Biochemist: The target is the Arabidopsis thaliana F-box protein At1g48060, possibly just one domain of it: MKPQEEEEKNENMARKRSKSSSSLSIPLDIATDIFLRLPAKSVVRFSCVAKHWSSITTAPYFTNSFETRPNLLFFFKEADRFFVVTVPKPNRRPNESVSHTSSQILDSYQTPYPKHSCFTIKTESVHGLICFQRGTKPIVWNPTMRKFKPLRKPDKSWESLTVFLGYDPLERTHKVVAMPCDKASDECRILTLGSADQESWRTVKTNYKHHPSRGNRKNNYGPCRCINGVLYYLAEIDRHRLIGKFAFLGHSNVKNSLPMWVLEGEKKGEWSTYNFLPLSHYDRRLEFHFKLIGITNDGELIYVPNTVFKTFEVIYIDPIRKTFSLVKYEGVADKGFRQRNGLGEDKPLRGIQYSPNHVETLLSL

The starting binder is a nanobody: DVQLVESGGGLVQPGGSLRLSCVASGFTFDSYAMGWVRQAPGKGLEWVSDISYSGDTGYADSVKGRFAISRDNAKNTLYLQMNRLKPEDTAVYYCAAEIEITWSNEYEFDYAGQGTQVTVSS

Modelled complex:
């Protein structure tokens, strides 16, 4: 290399460093505001490009402020791989009571299967995190950051337990709640997620000796929800109907109604029953091909196909506004998706689990 | 105290079959993921198969399609049906409770039994 070429190379490197320093002249508030408006995958991509952008997007202020609109997350395993797909909830564009639209998926990826513990009865996303349990050991998943974090056992002496995930809106922190599930107890363990340095469980007394229900393992919407910092879950007291602070989607022998029990006053514990029209009211042809999996935060019923073969369609029903939306999602289950992911083209996807109300979060671990 | 007692090992010719059993006591069996790990002569432990508390199964690539894991929660018993056995399947097989694969694709477990020897040789 000639000496002149080496000097030019060094000058170019100095200019690049000076240019990076000049780009840092953008006020932190403005740069943060720009990043807060981007999709999560774009934020992650920019974080990989420059250390300056990584320091902005990993800061607690940014990760606590970043939140996307709720989406539907679904995931399944095939062989030794775990596939994750995020689809957007439909926009509130139709003025009509019935709409059929097409939409693209937001993201899809695959990851090594975290064996032994991926199949929990709780698949609901709480502020972008999902909690699994493997026996007595909880595992927290951030699908956006593609990270799983195993937690310490809540109590080594417990032979069985169930875990719930909650979010405290005042502290802006997630809390994992563990309860023994094979005997009634008035104690639970709570662990606050935040930094990797605080993984201690604390004991909290409840108002009643109870144990959580083992849940309906055939339903993927899970036996719990967190609403405004209050954790609602199904529980067993005596041998009668489950009692707890929970919006419960029930089943009825009455063919023309779909009951839902809703806790109306958080302080008073009053329950109301709402009966919603079945799917056959909107389109008889769909009743035998779709199943109810949950409710959006806006109160919409979500129906997914019983079988996902070459197309993926989701039905959203607003029972109050009496609207029906069928969305065909492009880029999932089709030939292209299957080829990119090494999946067979001639059989349905199996073992699909769904998490409605998923928001993207950049929370580390 | 947690106890896991394996049985069903033995000597078998290549292509043969064996069914391993693991009887568990001292804990609430139906609440734990259970699995099988093995150790071939002169090698470290290798994950073979697991089954979640809800019945979902996983298999190592080397045994997929040949081995079948199952559990009977009423009898507190874990099973491993091993078909089309190969000499490379020769190992001590351990029943493990609360088995987990870490992010580095390693495994961990809180309990294991004494093991049962499986030898596949002509």
């Amino acid at each position: 290399m000639k000496p002149q070429e080496e000097e030019e190379k060094n000058e170019n490197m100095a200019r690049k460093r000076s240019k990076s320093s000049s780009s840092l002249s953008i006020p932190l508030d403005i740069a943060t505001d720009i990043f807060l408006r981007l999709p999560a995958k774009s934020v992650v991509r920019f974080s990989c490009v420059a250390k300056h952008w990584s320091s902005i997007t990993t800061a607690p202020y940014f990760t606590n402020s970043f939140e996307t609109r709720p989406n539907l997350l679904f995931f399944f395993k095939e062989a030794d791989r775990f596939f994750v797909v995020t689809v957007p909830k439909p926009n509130r564009r139709p003025n009509e009571s019935v709409s059929h639209t097409s939409s693209q998926i937001l993201d899809s990826y695959q990851t090594p299967y975290p064996k032994h513990s991926c199949f929990t009865i709780k698949t609901e996303s709480v502020h972008g995190l999902i909690c699994f349990q493997r026996g007595t050991k909880p595992i927290v998943w951030n699908p956006t950051m593609r990270k799983f974090k195993p937690l310490r056992k809540p109590d080594k002496s417990w032979e069985s337990l169930t875990v719930f995930l909650g979010y405290d809106p005042l502290e802006r922190t997630h809390k994992v709640v563990a309860m023994p599930c094979d005997k009634a107890s008035d104690e639970c363990r709570i662990l606050t997620l935040g930094s990797a340095d605080q993984e201690s469980w604390r004991t909290v007394k409840t108002n009643y000796k109870h144990h959580p229900s083992r849940g309906n393992r055939k339903n993927n919407y899970g036996p719990c929800r967190c609403i405004n910092g209050v954790l609602y879950y199904l529980a067993e007291i005596d041998r009668h109907r489950l009692i707890g602070k929970f919006a419960f989607l029930g089943h009825s022998n009455v063919k023309n109604s779909l009951p839902m029990w809703v806790l109306e006053g958080e302080k008073k514990g009053e329950w109301s029953t709402y009966n919603f029209l079945p799917l056959s009211h909107y389109d008889r042809r769909l009743e035998f091909h779709f199943k109810l999996i949950g409710i959006t935060n806006d109160g919409e019923l979500i129906y997914v196909p019983n079988t996902v073969f070459k197309t993926f369609e989701v039905i959203y029903i607003d029972p109050i506004r009496k609207t029906f939306s069928l969305v065909k999602y492009e880029g999932v289950a089709d030939k292209g998706f299957r080829q990119r992911n090494g999946l067979g083209e001639d059989k349905p996807l199996r073992g699909i689990q769904y998490s409605p109300n998923h928001v993207e979060t950049l929370l580390s671990l | 105290d947690v106890q896991l007692v394996e049985s069903g090992g033995g000597l078998v010719q290549p292509g043969g079959s064996l069914r391993l059993s693991c009887v568990a006591s001292g804990f609430t069996f139906d609440s734990y993921a259970m699995g099988w790990v093995r150790q071939a002569p002169g090698k470290g432990l290798e994950w073979v198969s697991d089954i979640s508390y809800s019945g979902d199964t996983g298999y190592a690539d080397s045994v997929k399609g040949r081995f079948a894991i199952s559990r009977d929660n009423a009898k507190n018993t874990l099973y491993l049906q091993m078909n089309r056995l190969k000499p490379e399947d020769t190992a001590v097989y351990y029943c493990a409770a609360e088995i987990e694969i870490t992010w580095s694709n390693e495994y961990e477990f809180d309990y294991a039994g004494q093991g049962t020897q499986v030898t596949v040789s002509s």

Numbering is sequential along each chain, with no antibody scheme. What is the site like?

Structural biologist: The target offers strand residues including Phe75 to Lys77, a helical stretch around Arg284 to His289, and loops bearing Arg217, Phe309 and Arg350. All structures and outcomes here are computed, not measured by experiment. The starting nanobody has no reliable placement on the target.

Biochemist: Does combining A33S, D56Y and S104D improve binding?

Structural biologist: No, it is predicted to be just as poor. The placement stays uncertain, so contacts explain nothing, and the start remains the running best.

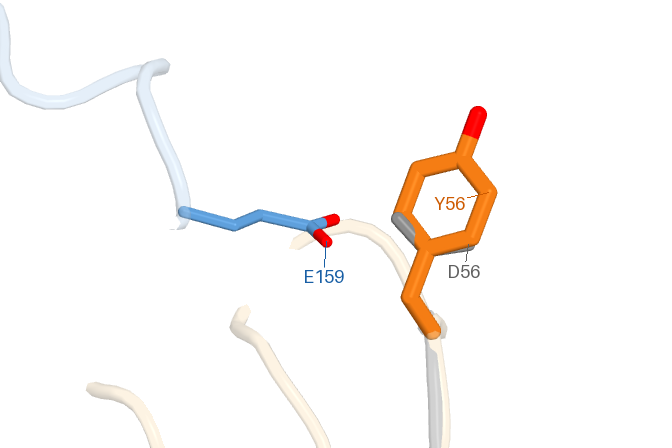
D56Y near target Glu159, with the old binder laid onto the new pose, the old side chain gray, the new one orange and target residues blue. The close-ups each come from a single predicted structure, whose polar contacts are dashed; the discussion ignores those that don't recur across predictions.

Biochemist: What do you predict for complex formation with S52W and E108Q?

Structural biologist: It is predicted to stay equally poor. Adding an aromatic ring and removing a charge yields no dependable pose, and neither edit is kept.

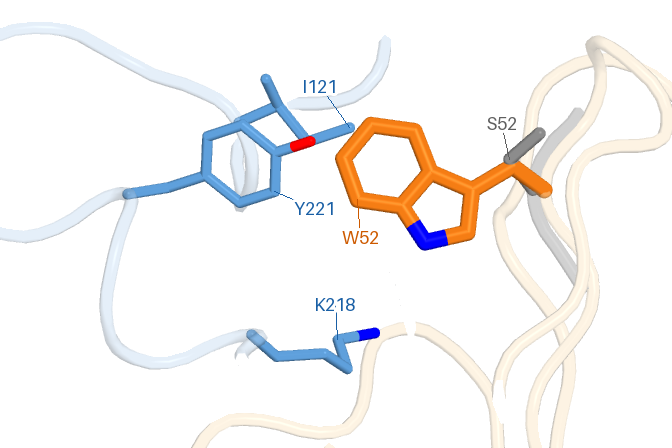
S52W with target Ile121, Lys218 and Tyr221, the old binder overlaid on the new pose.

Biochemist: Is binding better after just A33S and S104D, or not?

Structural biologist: Better, by prediction, and this becomes the running best. Binder Ser33 gains a hydroxyl and hydrogen-bonds to target His289, while binder Asp104 rests against target Cys118. Neither edit can take sole credit. The first mutant differs only by D56Y, so that tyrosine appears to cancel the benefit.

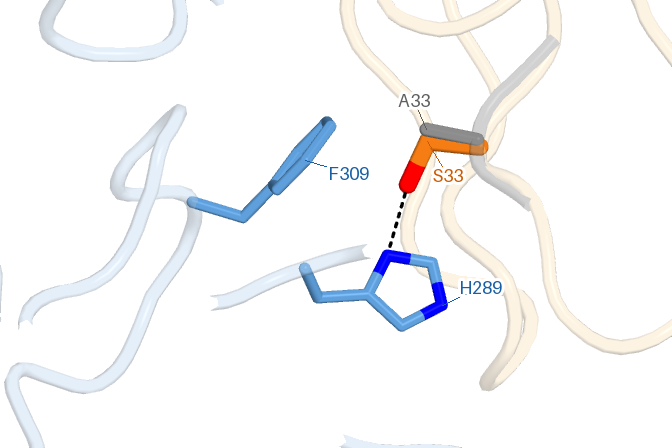
A33S with target His289 and Phe309, the old binder overlaid on the new pose.

Biochemist: Does T28I disrupt association?

Structural biologist: No, predicted association is about the same. Binder Thr28 has no consistent partner, whereas isoleucine lies against target Arg284. However, the backbone of binder Tyr53 loses its hydrogen bond to target Arg285, perhaps offsetting that gain. The edit is set aside.

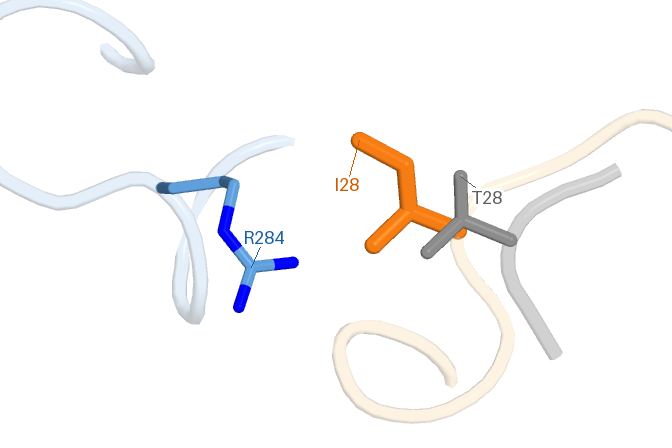
T28I beside target Arg284.

Biochemist: Is Y32D likely to be harmful?

Structural biologist: Yes, binding is predicted to worsen. Binder Tyr32 sits against target Phe288, and with aspartate the nanobody can no longer be placed reliably. A short, charged side chain is probably a poor partner for that nonpolar ring, so tyrosine stays.

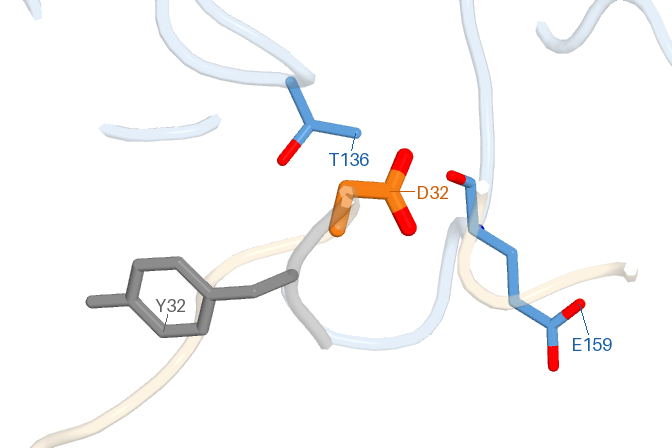
Y32D with target Thr136 and Glu159, the old binder overlaid on the new pose.

Biochemist: Does the mutant with T28I and Y107W bind less well than the running best?

Structural biologist: No, it is predicted to bind better, and both edits carry forward. Binder Tyr107 has no lasting contact, but tryptophan reaches target Arg350, and its broad ring suits arginine's flat, charged group. Binder Ile28 only grazes target Arg284, and the backbone bond to target Arg285 is lost again. Since T28I alone is neutral, Y107W probably supplies the gain.

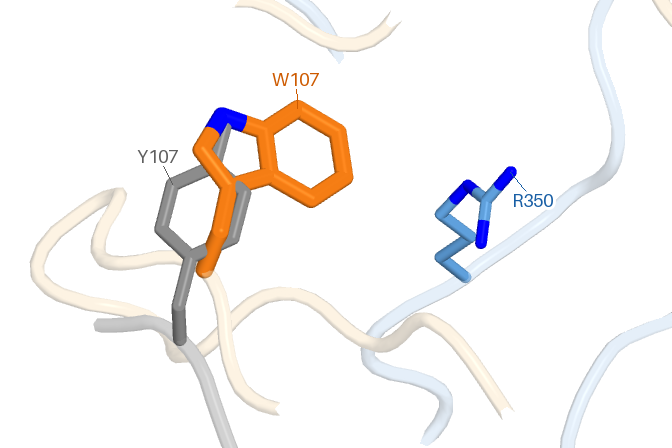
Y107W beside target Arg350.

Biochemist: Do I28T and T102V improve binding?

Structural biologist: No, predicted binding is far worse, and both are dropped. The pose becomes uncertain, which the contacts don't explain: binder Ile28 only brushes target Arg284, and binder Thr102 has no regular partner. Position 28 tolerates either residue in the earlier comparison, so I suspect the loss of the hydroxyl at 102, though that edit isn't isolated.

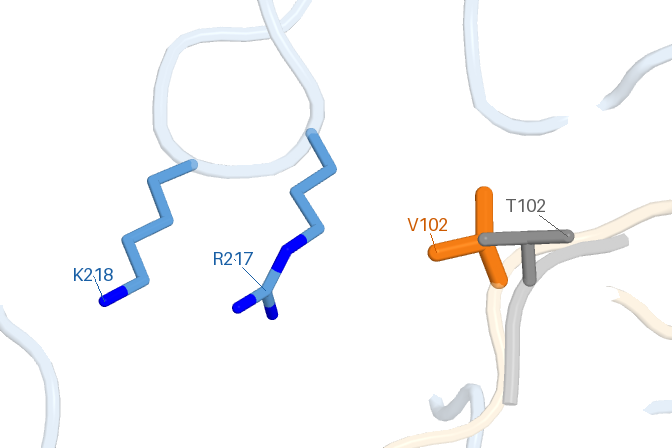
T102V with target Arg217 and Lys218.

Biochemist: How should S31Q, W103Y and E108Q affect complex formation?

Structural biologist: It is predicted to be strongly disfavoured, so none is kept. In the running best, binder Trp103 nestles among target Phe75, Phe76, Lys77, Phe82, Phe119, Thr120 and Gln353, its backbone hydrogen-bonding to that lysine. Binder Ser31 meets target Phe288, while binder Glu108 has no stable contact. The mutant has no trustworthy pose. Tyrosine may be too small for that aromatic pocket, but the other edits could contribute.

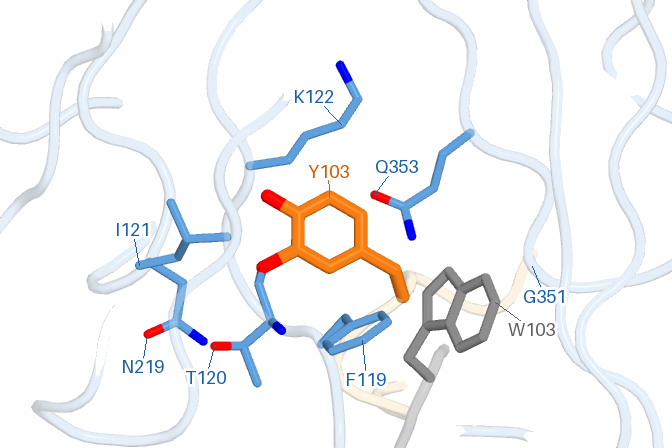
W103Y with target residues including Phe119, Thr120, Ile121 and Gln353.

Biochemist: Is binding better after G58Y and N105D, or not?

Structural biologist: It's predicted to be far worse, and the running best stands. Binder Gly58 skims target Phe309, Asp346 and Pro348, and binder Asn105 skims target Lys77. After the edits, the placement is unreliable. There may be no room for a ring at 58, or the new charge at 105 may be unwelcome.

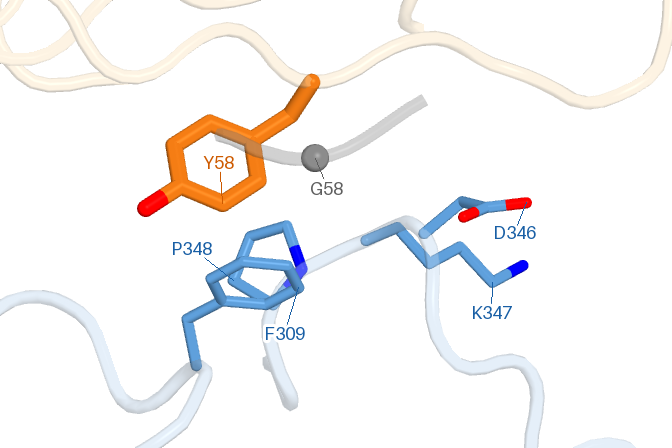
G58Y with target Phe309, Asp346, Lys347 and Pro348.

Biochemist: Do I28T, E98Q, D104E and N105G together disrupt association?

Structural biologist: No, predicted association is greatly promoted, and all four enter the running best. Binder Glu98 hydrogen-bonds to target Asn306, whereas Gln98 bonds to the backbone of target Phe288. An amide can donate a hydrogen bond where a carboxylate cannot, which may explain the switch. Binder Glu100 leaves the backbone of target Gly351 to lie against target Asn306 and hydrogen-bond to Thr307, and binder Tyr53 gains contact with target Arg285.

The other edits change little directly. Binder residue 28 still grazes target Arg284, residue 104 goes from having no firm contact to brushing target Thr120, and residue 105 loses its faint touch on target Lys77. Even so, no single edit can be credited.

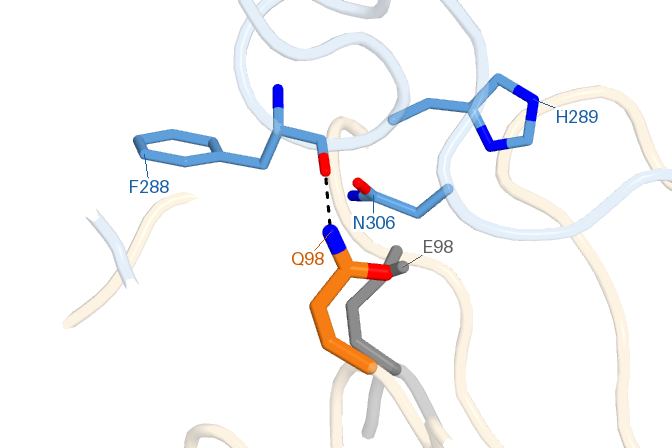
E98Q with target Phe288, His289 and Asn306.

Biochemist: Are Y53Q and E108W likely to be harmful?

Structural biologist: Yes, very harmful in the prediction, and neither is kept. Binder Tyr53 spans target Arg285, Leu286 and His289, while glutamine retains only the histidine, albeit with a hydrogen bond. Binder Glu108 by now forms a salt bridge with target Arg217, which tryptophan hardly reaches. Other contacts shift both ways, including loss of the salt bridge from binder Lys64 to target Asp346. Reduced coverage of the helix and lost charge pairing could both matter.

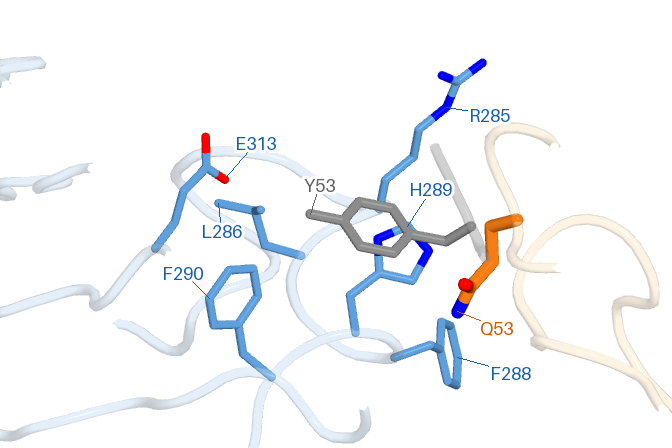
Y53Q with target residues including Arg285, Leu286 and His289.

Biochemist: Does the E100Q mutant bind less well than the running best?

Structural biologist: No, it is expected to bind about as well. Either side chain lies against target Asn306 and hydrogen-bonds to target Thr307, so the charge seems unnecessary. The binder keeps Glu100.

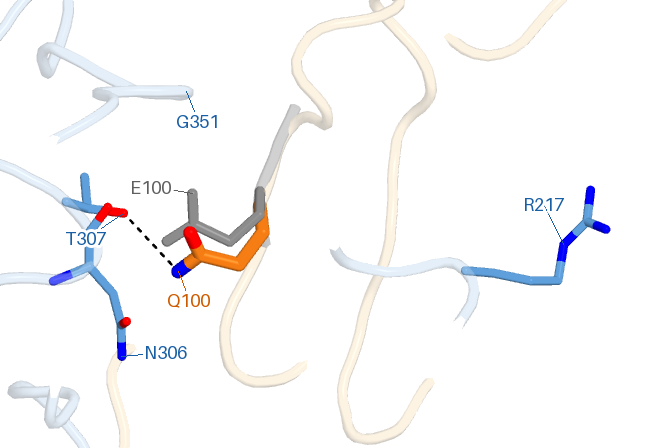
E100Q with target Arg217, Asn306, Thr307 and Gly351.

Biochemist: Do S33V, S54R and E108Q improve binding?

Structural biologist: No, they make predicted binding worse and are discarded. Binder Val33 presses on target His289 and Phe309, which serine by now only brushes, and the previously unengaged position 54 gains a salt bridge to target Glu313. But binder residue 108 loses its bridge to target Arg217, binder Glu100 its bond to target Thr307, and binder Ser31 its contact with target Arg285. These losses may outweigh the gains here and elsewhere.

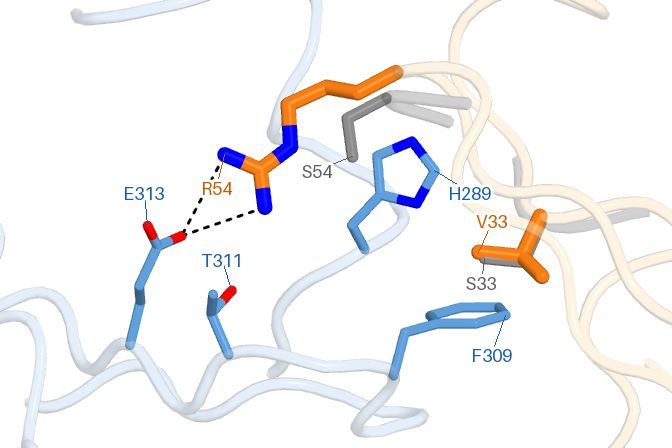
S33V and S54R with target His289, Phe309, Thr311 and Glu313.

Biochemist: What is the outlook for complex formation with S31T and E108Q?

Structural biologist: It is predicted to be essentially unaffected, so the running best stays. Binder Ser31 hydrogen-bonds to the backbone of target Arg284 and contacts target Arg285 and Phe288, while threonine simply leans on the two arginines. Binder Gln108 trades the salt bridge for a glancing contact with target Lys218. Unless threonine compensates, that bridge is dispensable, which points toward Y53Q and the S33V and S54R pair in their respective setbacks.

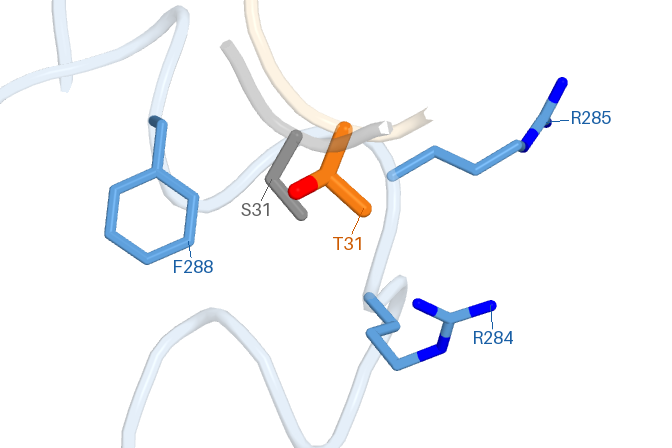
S31T with target Arg284, Arg285 and Phe288.

Biochemist: Which design is best overall?

Structural biologist: The one carrying A33S, E98Q, S104E, N105G and Y107W relative to the start: DVQLVESGGGLVQPGGSLRLSCVASGFTFDSYSMGWVRQAPGKGLEWVSDISYSGDTGYADSVKGRFAISRDNAKNTLYLQMNRLKPEDTAVYYCAAQIEITWEGEWEFDYAGQGTQVTVSS

It is predicted to bind far better than the starting nanobody, though confidence in its interface is only moderate.

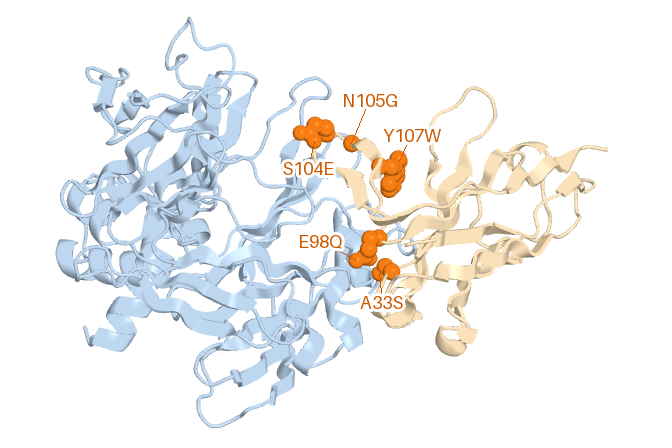
The whole final complex, with the target pale blue, the binder pale orange and side chains that differ from the start as orange spheres.

Biochemist: So what does this target want from a binder?

Structural biologist: The predictions favour large aromatics at four binder positions: Trp103 in the pocket around target Phe75, Phe76 and Phe82, Tyr32 on target Phe288, Tyr53 along the neighbouring helical residues, and Trp107 on target Arg350. Binder Trp47 and Ile101 also contact that arginine.

Around these, they favour hydrogen-bonding side chains at binder 98 and 100, and a small polar one at 31. The modelled interface also pairs binder Asp30, Asp50, Lys64 and Asp110 with target Arg284, Arg350, Asp346 and Lys218 respectively, though no mutant edits those positions. Charge at binder 100, and probably 108, appears optional.

The predictions argue against aspartate at binder 32 and tyrosine at 56. More tentatively, because these edits come in groups, they discourage shrinking the aromatics at 53 or 103, adding bulk at 58, placing valine at 102, or combining valine at 33 with arginine at 54.